# Fitting an antibody to ribosomal protein L38

This site on eukaryotic 60S ribosomal protein L38 poses a mixed chemical problem. Its helices display greasy leucine and isoleucine side chains among lysines, arginines and a few acids. A binder has to cover the nonpolar surface while leaving those charges either a partner or access to water.

Target sequence: MPKQIHEIKDFLLTARRKDAHSVKIKKSRDVVKFKVRCSKYLYTLCVSDAEKADKLKQSLPPGLSVQDL

Starting antibody Fv: VH: QVQLVQSGAEVKKPGASVKVSCKASGYTSTEAEINWMRQAPGQGLEWMGWILEQFGTTKYADKFQGRVTFTLDTSISTAYMELSRLRSDDTAVYYCARFDLFDAGLEYWGQGTLVTVSS VL: DVVMTQSPLSLPVTLGQPASISCRSSQSLLNDDGYNYLHWYLQKPGQSPQLLIYKASNRASGVPDRFSGSGSGTDFTLKISRVEAEDVGVYYCMQTSVLPATFGQGTKLEIK

Computed backbone of the complex, before any changes:
Amino acid sequence: MPKQIHEIKDFLLTARRKDAHSVKIKKSRDVVKFKVRCSKYLYTLCVSDAEKADKLKQSLPPGLSVQDL
Amino acid sequence: QVQLVQSGAEVKKPGASVKVSCKASGYTSTEAEINWMRQAPGQGLEWMGWILEQFGTTKYADKFQGRVTFTLDTSISTAYMELSRLRSDDTAVYYCARFDLFDAGLEYWGQGTLVTVSS
Amino acid sequence: DVVMTQSPLSLPVTLGQPASISCRSSQSLLNDDGYNYLHWYLQKPGQSPQLLIYKASNRASGVPDRFSGSGSGTDFTLKISRVEAEDVGVYYCMQTSVLPATFGQGTKLEIK
């Protein structure tokens, strides 16, 4: 089941969970979507600010699999 | 040893604004949020909101939405809280606290700033 | 908002004796990650609050092991196994599970 995250802080914490397996990043016209797959849920954050999206990408855990789509 | 030092006490008239500073020393590059709390004389603690250090994103408690603004000046490791349209029930000690995002045991509080609002 | 209710509000204790403070939340503080986002603070007279226990049961750095936290969901307890003079102050529970973060009304611990 997908779940929506609304704050960058909450996404950072979710991506650091030990059951977080991977992150997918997809750019569209107005937003960058970050999706972290945990054991039970897929969590999605939408970031409209390009600078914040770039910072978030750099802040992901180093051992986490990242697919930039 | 992170240390947070806040600006000095302030006396304000109703309707004015106040800006409290919170300067960090011994600062690491860990990801953290600066939380702001207040404590009216003889009362408990009240959470006002946070600002995320690396991203500058903010969250304000609904009670303060529209009256409070958090900002950062990363060049001097200082966070600011500005509260406008002050009234007498805003008299309180205001605290900043740095909460590490990834290690919840790492938490540091400033010494507090008394803001007195009187006519 | 999540209401945090502490009991007792005043706690006189004899030195060397145990003390226990209860905190109840109006809704569960258990998050999707399996942790209870309930924290305990001590505010000593004239000082800023200091973190004692985070996420219900974890002691913060430098906190003596006579302090322990327990509980889950809506009911939480802070215990002091042997009260010392330096433990005097007001104890607050705080939840960060649901915004806005909220505090209990405080428990004043005094030596009798």
């Amino acid at each position: 089941m997908p779940k929506q995250i609304h704050e960058i802080k909450d996404f950072l914490l979710t991506a650091r969970r030990k059951d977080a397996h991977s992150v997918k990043i997809k750019k569209s016209r107005d937003v960058v979507k970050f999706k972290v797959r945990c054991s039970k849920y897929l969590y999605t954050l939408c970031v409209s600010d390009a600078e914040k999206a770039d910072k978030l990408k750099q802040s992901l855990p180093p051992g986490l699999s990242v697919q930039d789509l | 040893q992170v240390q947070l030092v806040q600006s000095g006490a302030e006396v304000k008239k109703p309707g004015a604004s106040v800006k409290v500073s919170c300067k960090a020393s011994g600062y690491t590059s860990t990801e953290a949020e600066i939380n702001w709390m207040r404590q009216a004389p003889g009362q408990g603690l009240e959470w006002m909101g946070w600002i995320l250090e690396q991203f500058g994103t903010t969250k304000y408690a609904d009670k303060f939405q529209g009256r409070v603004t958090f900002t950062l000046d990363t060049s001097i490791s200082t966070a600011y809280m500005e509260l406008s349209r002050l009234r007498s029930d805003d008299t309180a000690v205001y605290y900043c606290a740095r909460f590490d995002l990834f290690d919840a045991g790492l938490e540091y509080w400033g010494q507090g700033t008394l803001v007195t609002v009187s006519s | 908002d999540v209401v945090m209710t502490q009991s007792p509000l005043s706690l006189p204790v004899t030195l060397g004796q145990p003390a226990s403070i209860s905190c109840r939340s109006s809704q569960s503080l258990l998050n999707d990650d399996g942790y209870n986002y309930l924290h305990w603070y001590l505010q000593k007279p004239g000082q800023s609050p200091q973190l004692l226990i985070y996420k219900a049961s974890n002691r913060a750095s430098g906190v003596p092991d006579r302090f322990s936290g327990s509980g889950s969901g809506t009911d939480f307890t802070l215990k002091i196994s042997r009260v010392e003079a330096e433990d005097v102050g007001v104890y607050y529970c705080m939840q960060t599970s649901v915004l806005p973060a909220t505090f209990g009304q405080g428990t004043k611990l005094e030596i009798k």

Residues are numbered sequentially along each chain, not by an antibody scheme. All structures and shifts in binding here are computed, and none is confirmed by measurement.

Variant 1. Do heavy-chain Lys59 to Ser and Leu101 to Val weaken the interaction? Prediction: yes, greatly. Leu101 rests against target Lys9, Leu12 and Leu13, while Lys59 only grazes target Glu7. The variant has no reliable pose. Valine may be too short for that patch, but neither change is isolated.

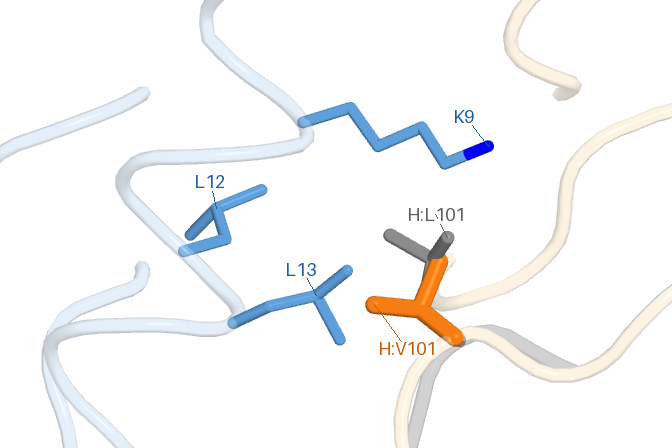
Heavy-chain Leu101 to Val, overlaid on the earlier pose, with the old side chain gray, the new orange, and target Lys9, Leu12 and Leu13 blue. In every panel, a dashed line is a polar contact in that particular model; the text counts only contacts that most of the models share.

Variant 2. Is binding stronger or weaker with heavy-chain Glu33 to Ser? Prediction: much weaker. Glu33 lies against target Lys9 and forms a salt bridge with it. Short, neutral serine cannot supply that charge pairing, which may be why no dependable pose emerges.

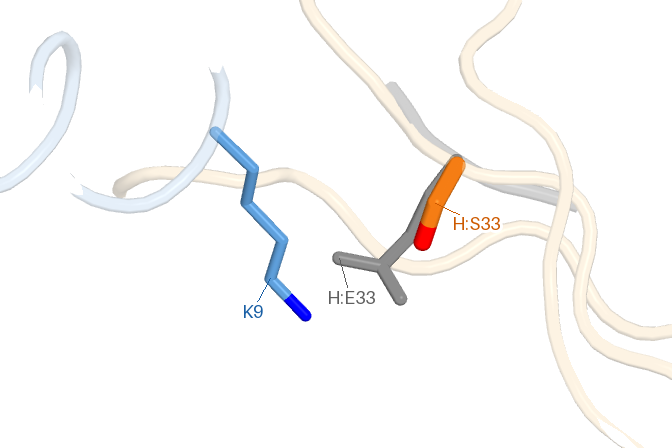
Heavy-chain Glu33 to Ser near target Lys9, overlaid on the earlier pose.

Variant 3. Does heavy-chain Lys59 to Leu tend to improve or spoil binding? Prediction: it tends to spoil it. The pose becomes uncertain, which the lysine's glancing contact with target Glu7 hardly explains. Longer-range attraction between their charges may contribute.

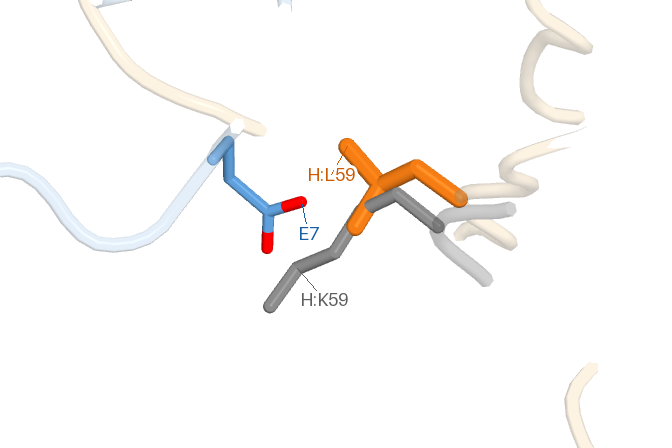
Heavy-chain Lys59 to Leu near target Glu7.

Variant 4. Does heavy-chain Glu31 to Leu make this a weaker binder? Prediction: no, a stronger one, which becomes the running best. A hydrogen bond to target Ser59 gives way to a faint touch on target Leu12. Leucine may be cheaper than glutamate to shield from water here.

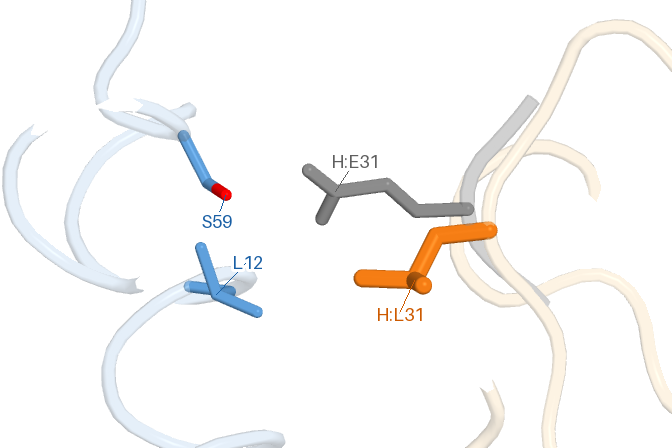
Heavy-chain Glu31 to Leu with target Leu12 and Ser59.

Variant 5. Do heavy-chain Leu31 to Met and Glu33 to Arg weaken the interaction? Prediction: yes, severely. No credible pose remains. Arginine replaces the acidic partner of target Lys9 with a like charge, so repulsion is plausible, though the methionine may share the blame.

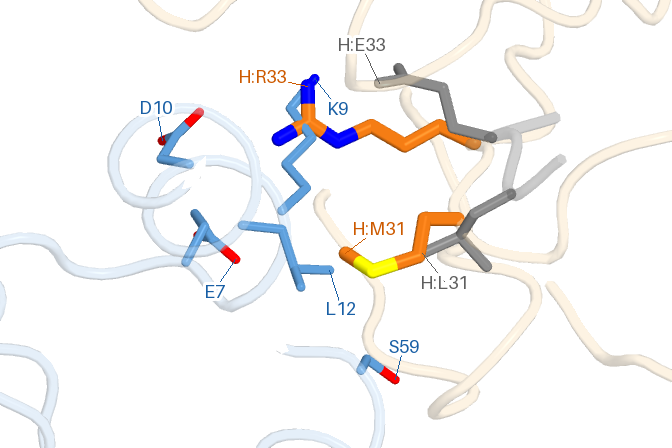
Heavy-chain Leu31 to Met and Glu33 to Arg, overlaid on the earlier pose near target Lys9, Leu12 and Ser59.

Variant 6. Which word fits binding with light-chain Ser97 to Leu, stronger or weaker? Prediction: neither, it is about equal. Neither residue holds a contact with the target. Elsewhere, heavy-chain Lys59 pairs with target Glu7, and light-chain Asp32 with target Arg17 and Tyr43, without apparent benefit. Serine stays.

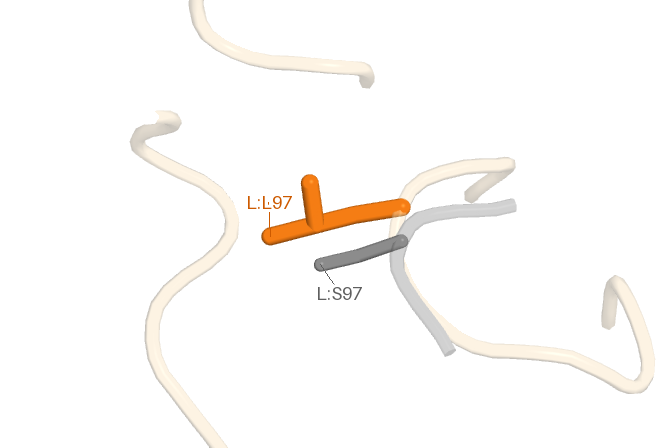
Light-chain Ser97 to Leu, with no target residue close enough to draw.

Variant 7. Is heavy-chain Phe55 to Met likely to improve or spoil binding? Prediction: it spoils it badly. The ring nestles among target Ile8, Leu12, Lys55 and Leu56. With methionine the antibody cannot be placed reliably, suggesting that a flexible chain is a poor substitute for this flat surface.

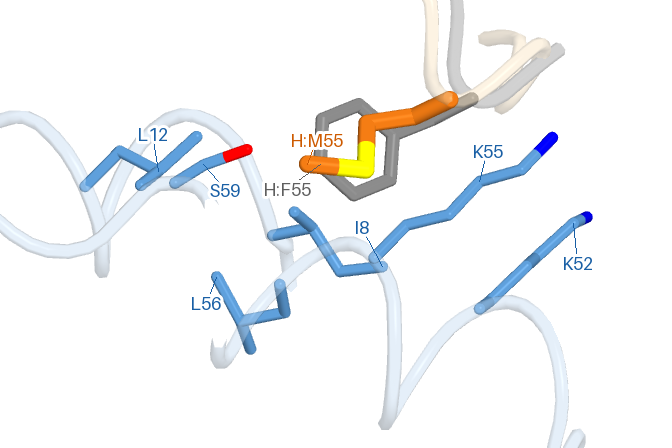
Heavy-chain Phe55 to Met among target Ile8, Leu12, Lys55 and Leu56.

Variant 8. Does heavy-chain Glu33 to Asp make a weaker binder? Prediction: yes, far weaker. The charge survives, but a convincing pose does not. One carbon shorter, aspartate may pair poorly with target Lys9 in this version of the interface.

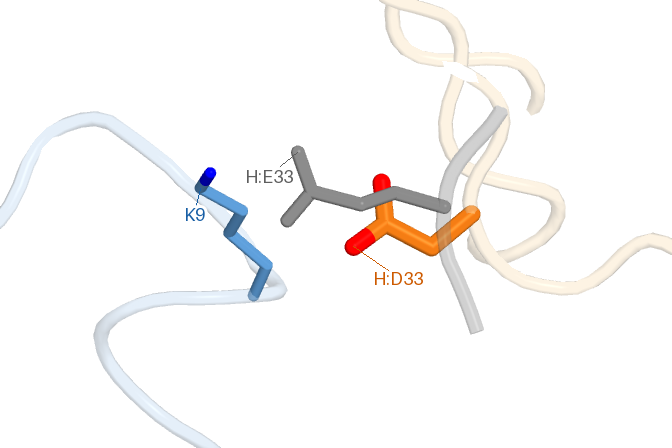
Heavy-chain Glu33 to Asp near target Lys9, overlaid on the earlier pose.

Variant 9. Does light-chain Ala56 to Val weaken the interaction? Prediction: no, it is essentially unaffected. Neither side chain steadily touches the target. Light-chain Asp32 gains a hydrogen bond to target Tyr43, but the change is not kept.

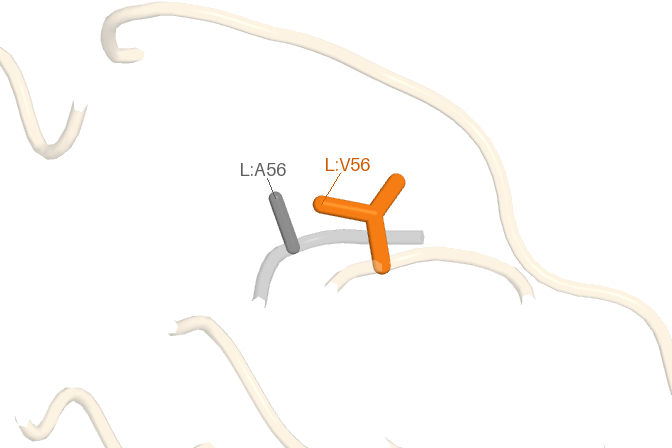
Light-chain Ala56 to Val, with no target residue close enough to draw.

Variant 10. Is binding stronger or weaker with light-chain Leu99 to Tyr? Prediction: stronger, and this becomes the running best. Leucine makes no lasting contact, whereas tyrosine reaches target Asp10 with a hydrogen bond, a likely source of the gain. Heavy-chain Lys59 also pairs with target Glu7, and light-chain Asp32 with target Tyr43, while heavy-chain Gln54 loses a backbone hydrogen bond to target Lys55.

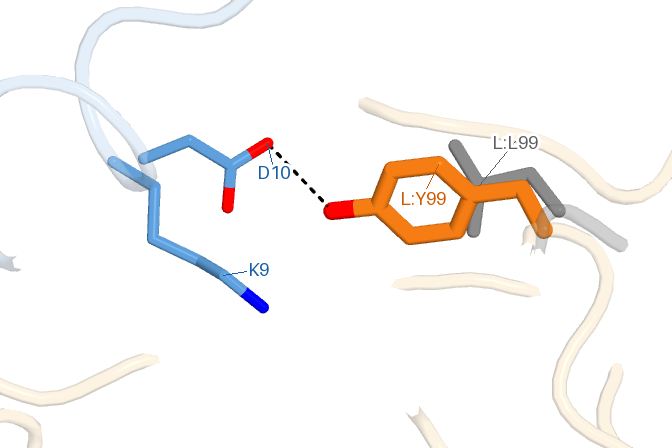
Light-chain Leu99 to Tyr with target Lys9 and Asp10.

Variant 11. Do light-chain Thr96 to Asp and Tyr99 to Leu improve or spoil binding? Prediction: they tend to spoil it. Position 96 engages the target in neither form. Restoring leucine removes the bond to target Asp10, which probably accounts for the decline.

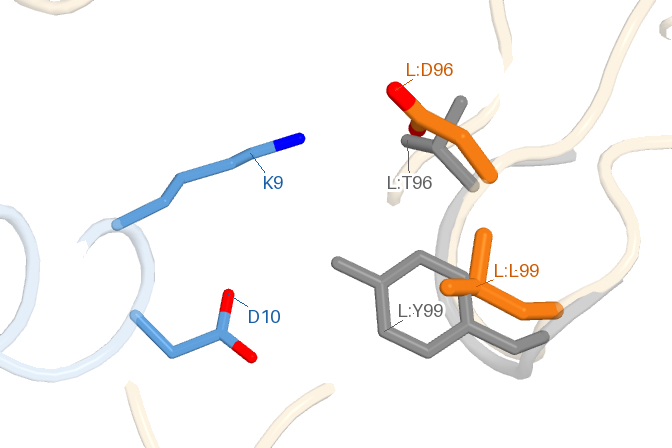
Light-chain Thr96 to Asp and Tyr99 to Leu with target Lys9 and Asp10.

Variant 12. Do heavy-chain Glu33 to Ser and light-chain Ala101 to Tyr make a weaker binder? Prediction: no, a stronger one, and both enter the running best. Serine loses the salt bridge but still touches target Lys9, and tyrosine adds a hydrogen bond to that lysine where alanine had no stable contact. Serine is costly in variant 2, so its new surroundings apparently compensate.

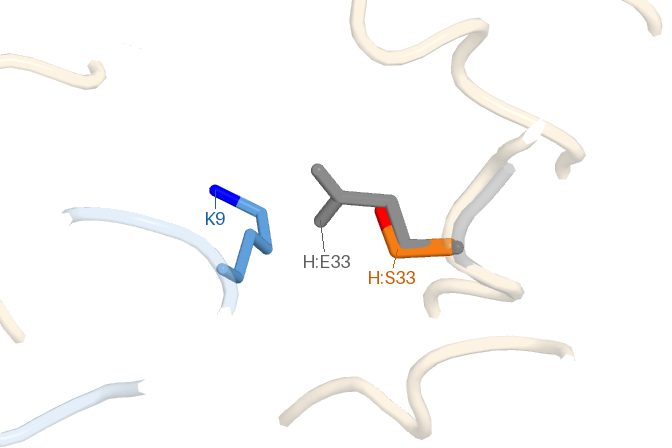
Heavy-chain Glu33 to Ser beside target Lys9.

Variant 13. Do heavy-chain Phe55 to Trp and Thr57 to Gly weaken the interaction? Prediction: yes, sharply. Tryptophan keeps the ring's partners, but glycine gives up target Lys52. The pose shifts, separating heavy-chain Ser33, Leu52 and Leu101 from target Lys9, Ile8 and Leu12, respectively. Extra bulk, a looser loop or both could be responsible.

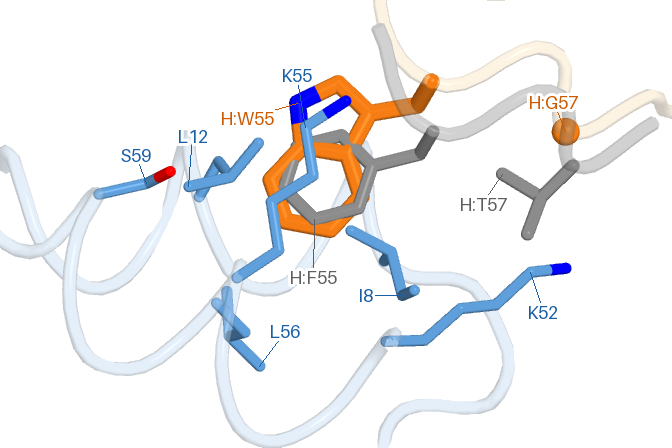
Heavy-chain Phe55 to Trp and Thr57 to Gly near target Ile8, Leu12, Lys52 and Leu56.

Variant 14. Is binding stronger or weaker with heavy-chain Gln54 to Leu and Phe55 to Tyr? Prediction: weaker. Position 54 makes its backbone bond to target Lys55 both before and after. Tyrosine preserves the packing and adds hydrogen bonds to target Ser59 and the Lys55 backbone. These contacts do not explain the loss, and either change could cause it.

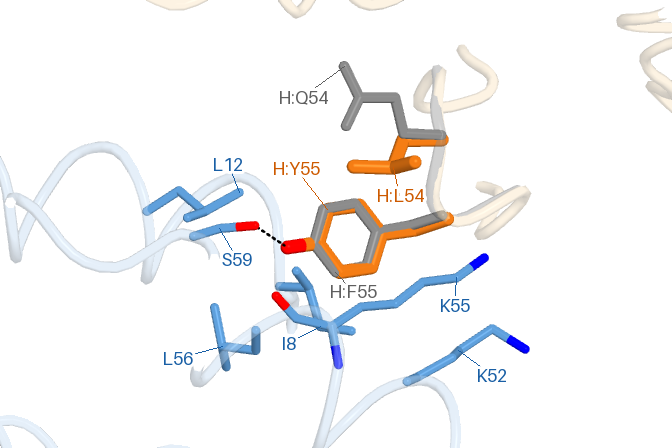
Heavy-chain Gln54 to Leu and Phe55 to Tyr near target Leu12, Lys55 and Ser59.

Variant 15. Does heavy-chain Ser33 to Tyr tend to improve or spoil binding? Prediction: it spoils it greatly. Both residues touch target Lys9, but light-chain Tyr99 no longer rests against target Asp10. The added ring may crowd this corner.

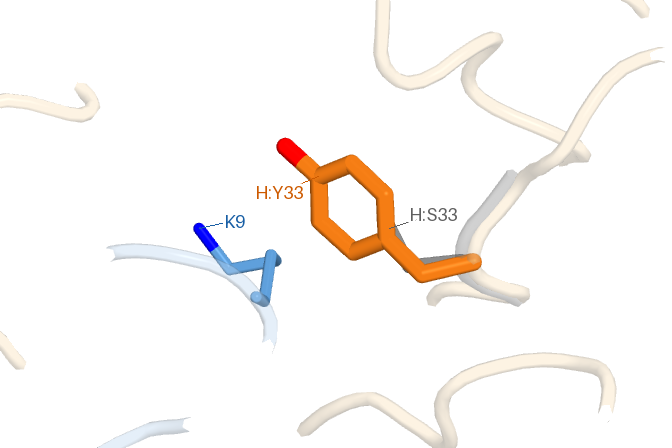
Heavy-chain Ser33 to Tyr beside target Lys9.

Variant 16. Does light-chain Tyr101 to Phe make a weaker binder? Prediction: no, binding is about the same. The hydrogen bond to target Lys9 disappears and no steady contact replaces it, so that bond alone is unlikely to explain variant 12. The running best keeps tyrosine.

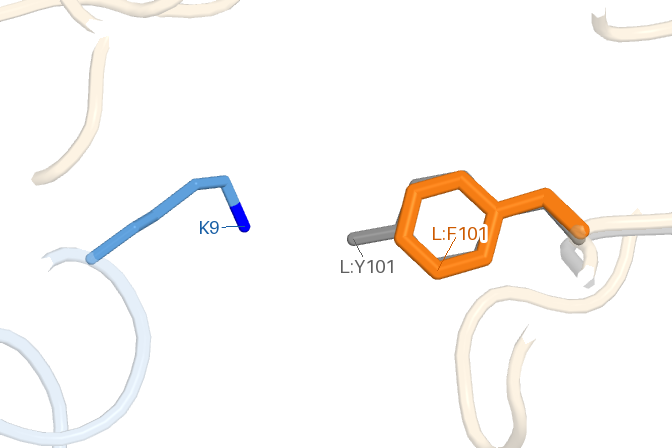
Light-chain Tyr101 to Phe near target Lys9.

Variant 17. Does heavy-chain Phe102 to Glu weaken the interaction? Prediction: no, it barely moves. Phenylalanine lies against target Leu12 and Arg16. Glutamate keeps only Arg16 but forms a salt bridge with it, while heavy-chain Ser33 loses touch with target Lys9. Charge pairing may offset the lost packing. Phenylalanine stays.

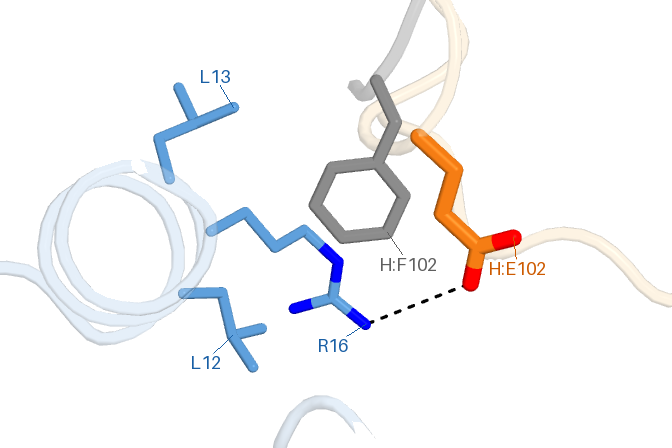
Heavy-chain Phe102 to Glu with target Leu12, Leu13 and Arg16.

Variant 18. Is binding stronger or weaker with heavy-chain Ser33 to Asp? Prediction: about equal, so serine stays. Aspartate retains contact with target Lys9 and adds a salt bridge, perhaps just repaying the cost of shedding water. The contrast with variant 8 suggests that this position's needs depend on its neighbors.

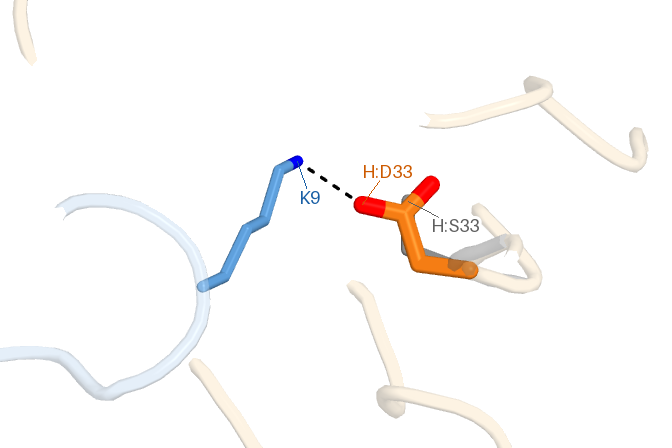
Heavy-chain Ser33 to Asp beside target Lys9.

The overall best is variant 12, carrying heavy-chain Glu31 to Leu and Glu33 to Ser with light-chain Leu99 to Tyr and Ala101 to Tyr. It is predicted to bind far better than the start, through a confidently modelled interface.

Final sequence: VH: QVQLVQSGAEVKKPGASVKVSCKASGYTSTLASINWMRQAPGQGLEWMGWILEQFGTTKYADKFQGRVTFTLDTSISTAYMELSRLRSDDTAVYYCARFDLFDAGLEYWGQGTLVTVSS VL: DVVMTQSPLSLPVTLGQPASISCRSSQSLLNDDGYNYLHWYLQKPGQSPQLLIYKASNRASGVPDRFSGSGSGTDFTLKISRVEAEDVGVYYCMQTSVYPYTFGQGTKLEIK

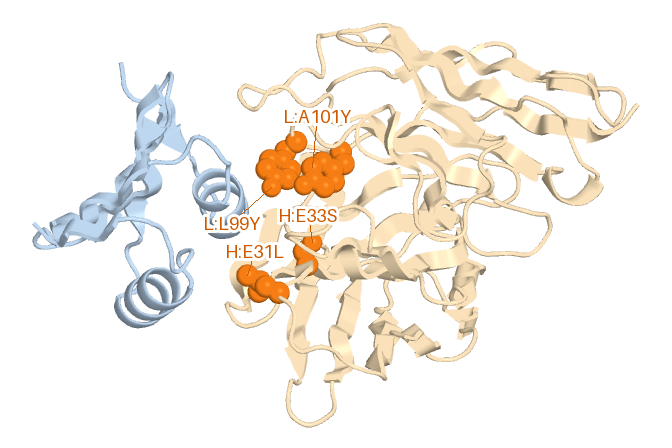
The final complex, with the target pale blue, the antibody pale orange and side chains that differ from the start as orange spheres.

What does this target want? The predictions favor a nonpolar core, with heavy-chain Phe55 against target Ile8, Leu12, Lys55 and Leu56, and heavy-chain Trp50, Leu52 and Leu101 around target Lys9. At the edges they favor leucine at heavy-chain 31, lysine at heavy-chain 59 facing target Glu7, and tyrosine at light-chain 99 reaching target Asp10. Heavy-chain 102 can meet target Arg16 with phenylalanine or glutamate.

Heavy-chain 33 depends on context. Without the new light-chain rings, glutamate is the best residue tried. With them, small serine or aspartate serves, and light-chain 101 accepts tyrosine or phenylalanine. The predictions argue against bulky or positive residues at heavy-chain 33, against replacing heavy-chain Phe55, and against assuming that an extra hydrogen bond or salt bridge means tighter binding.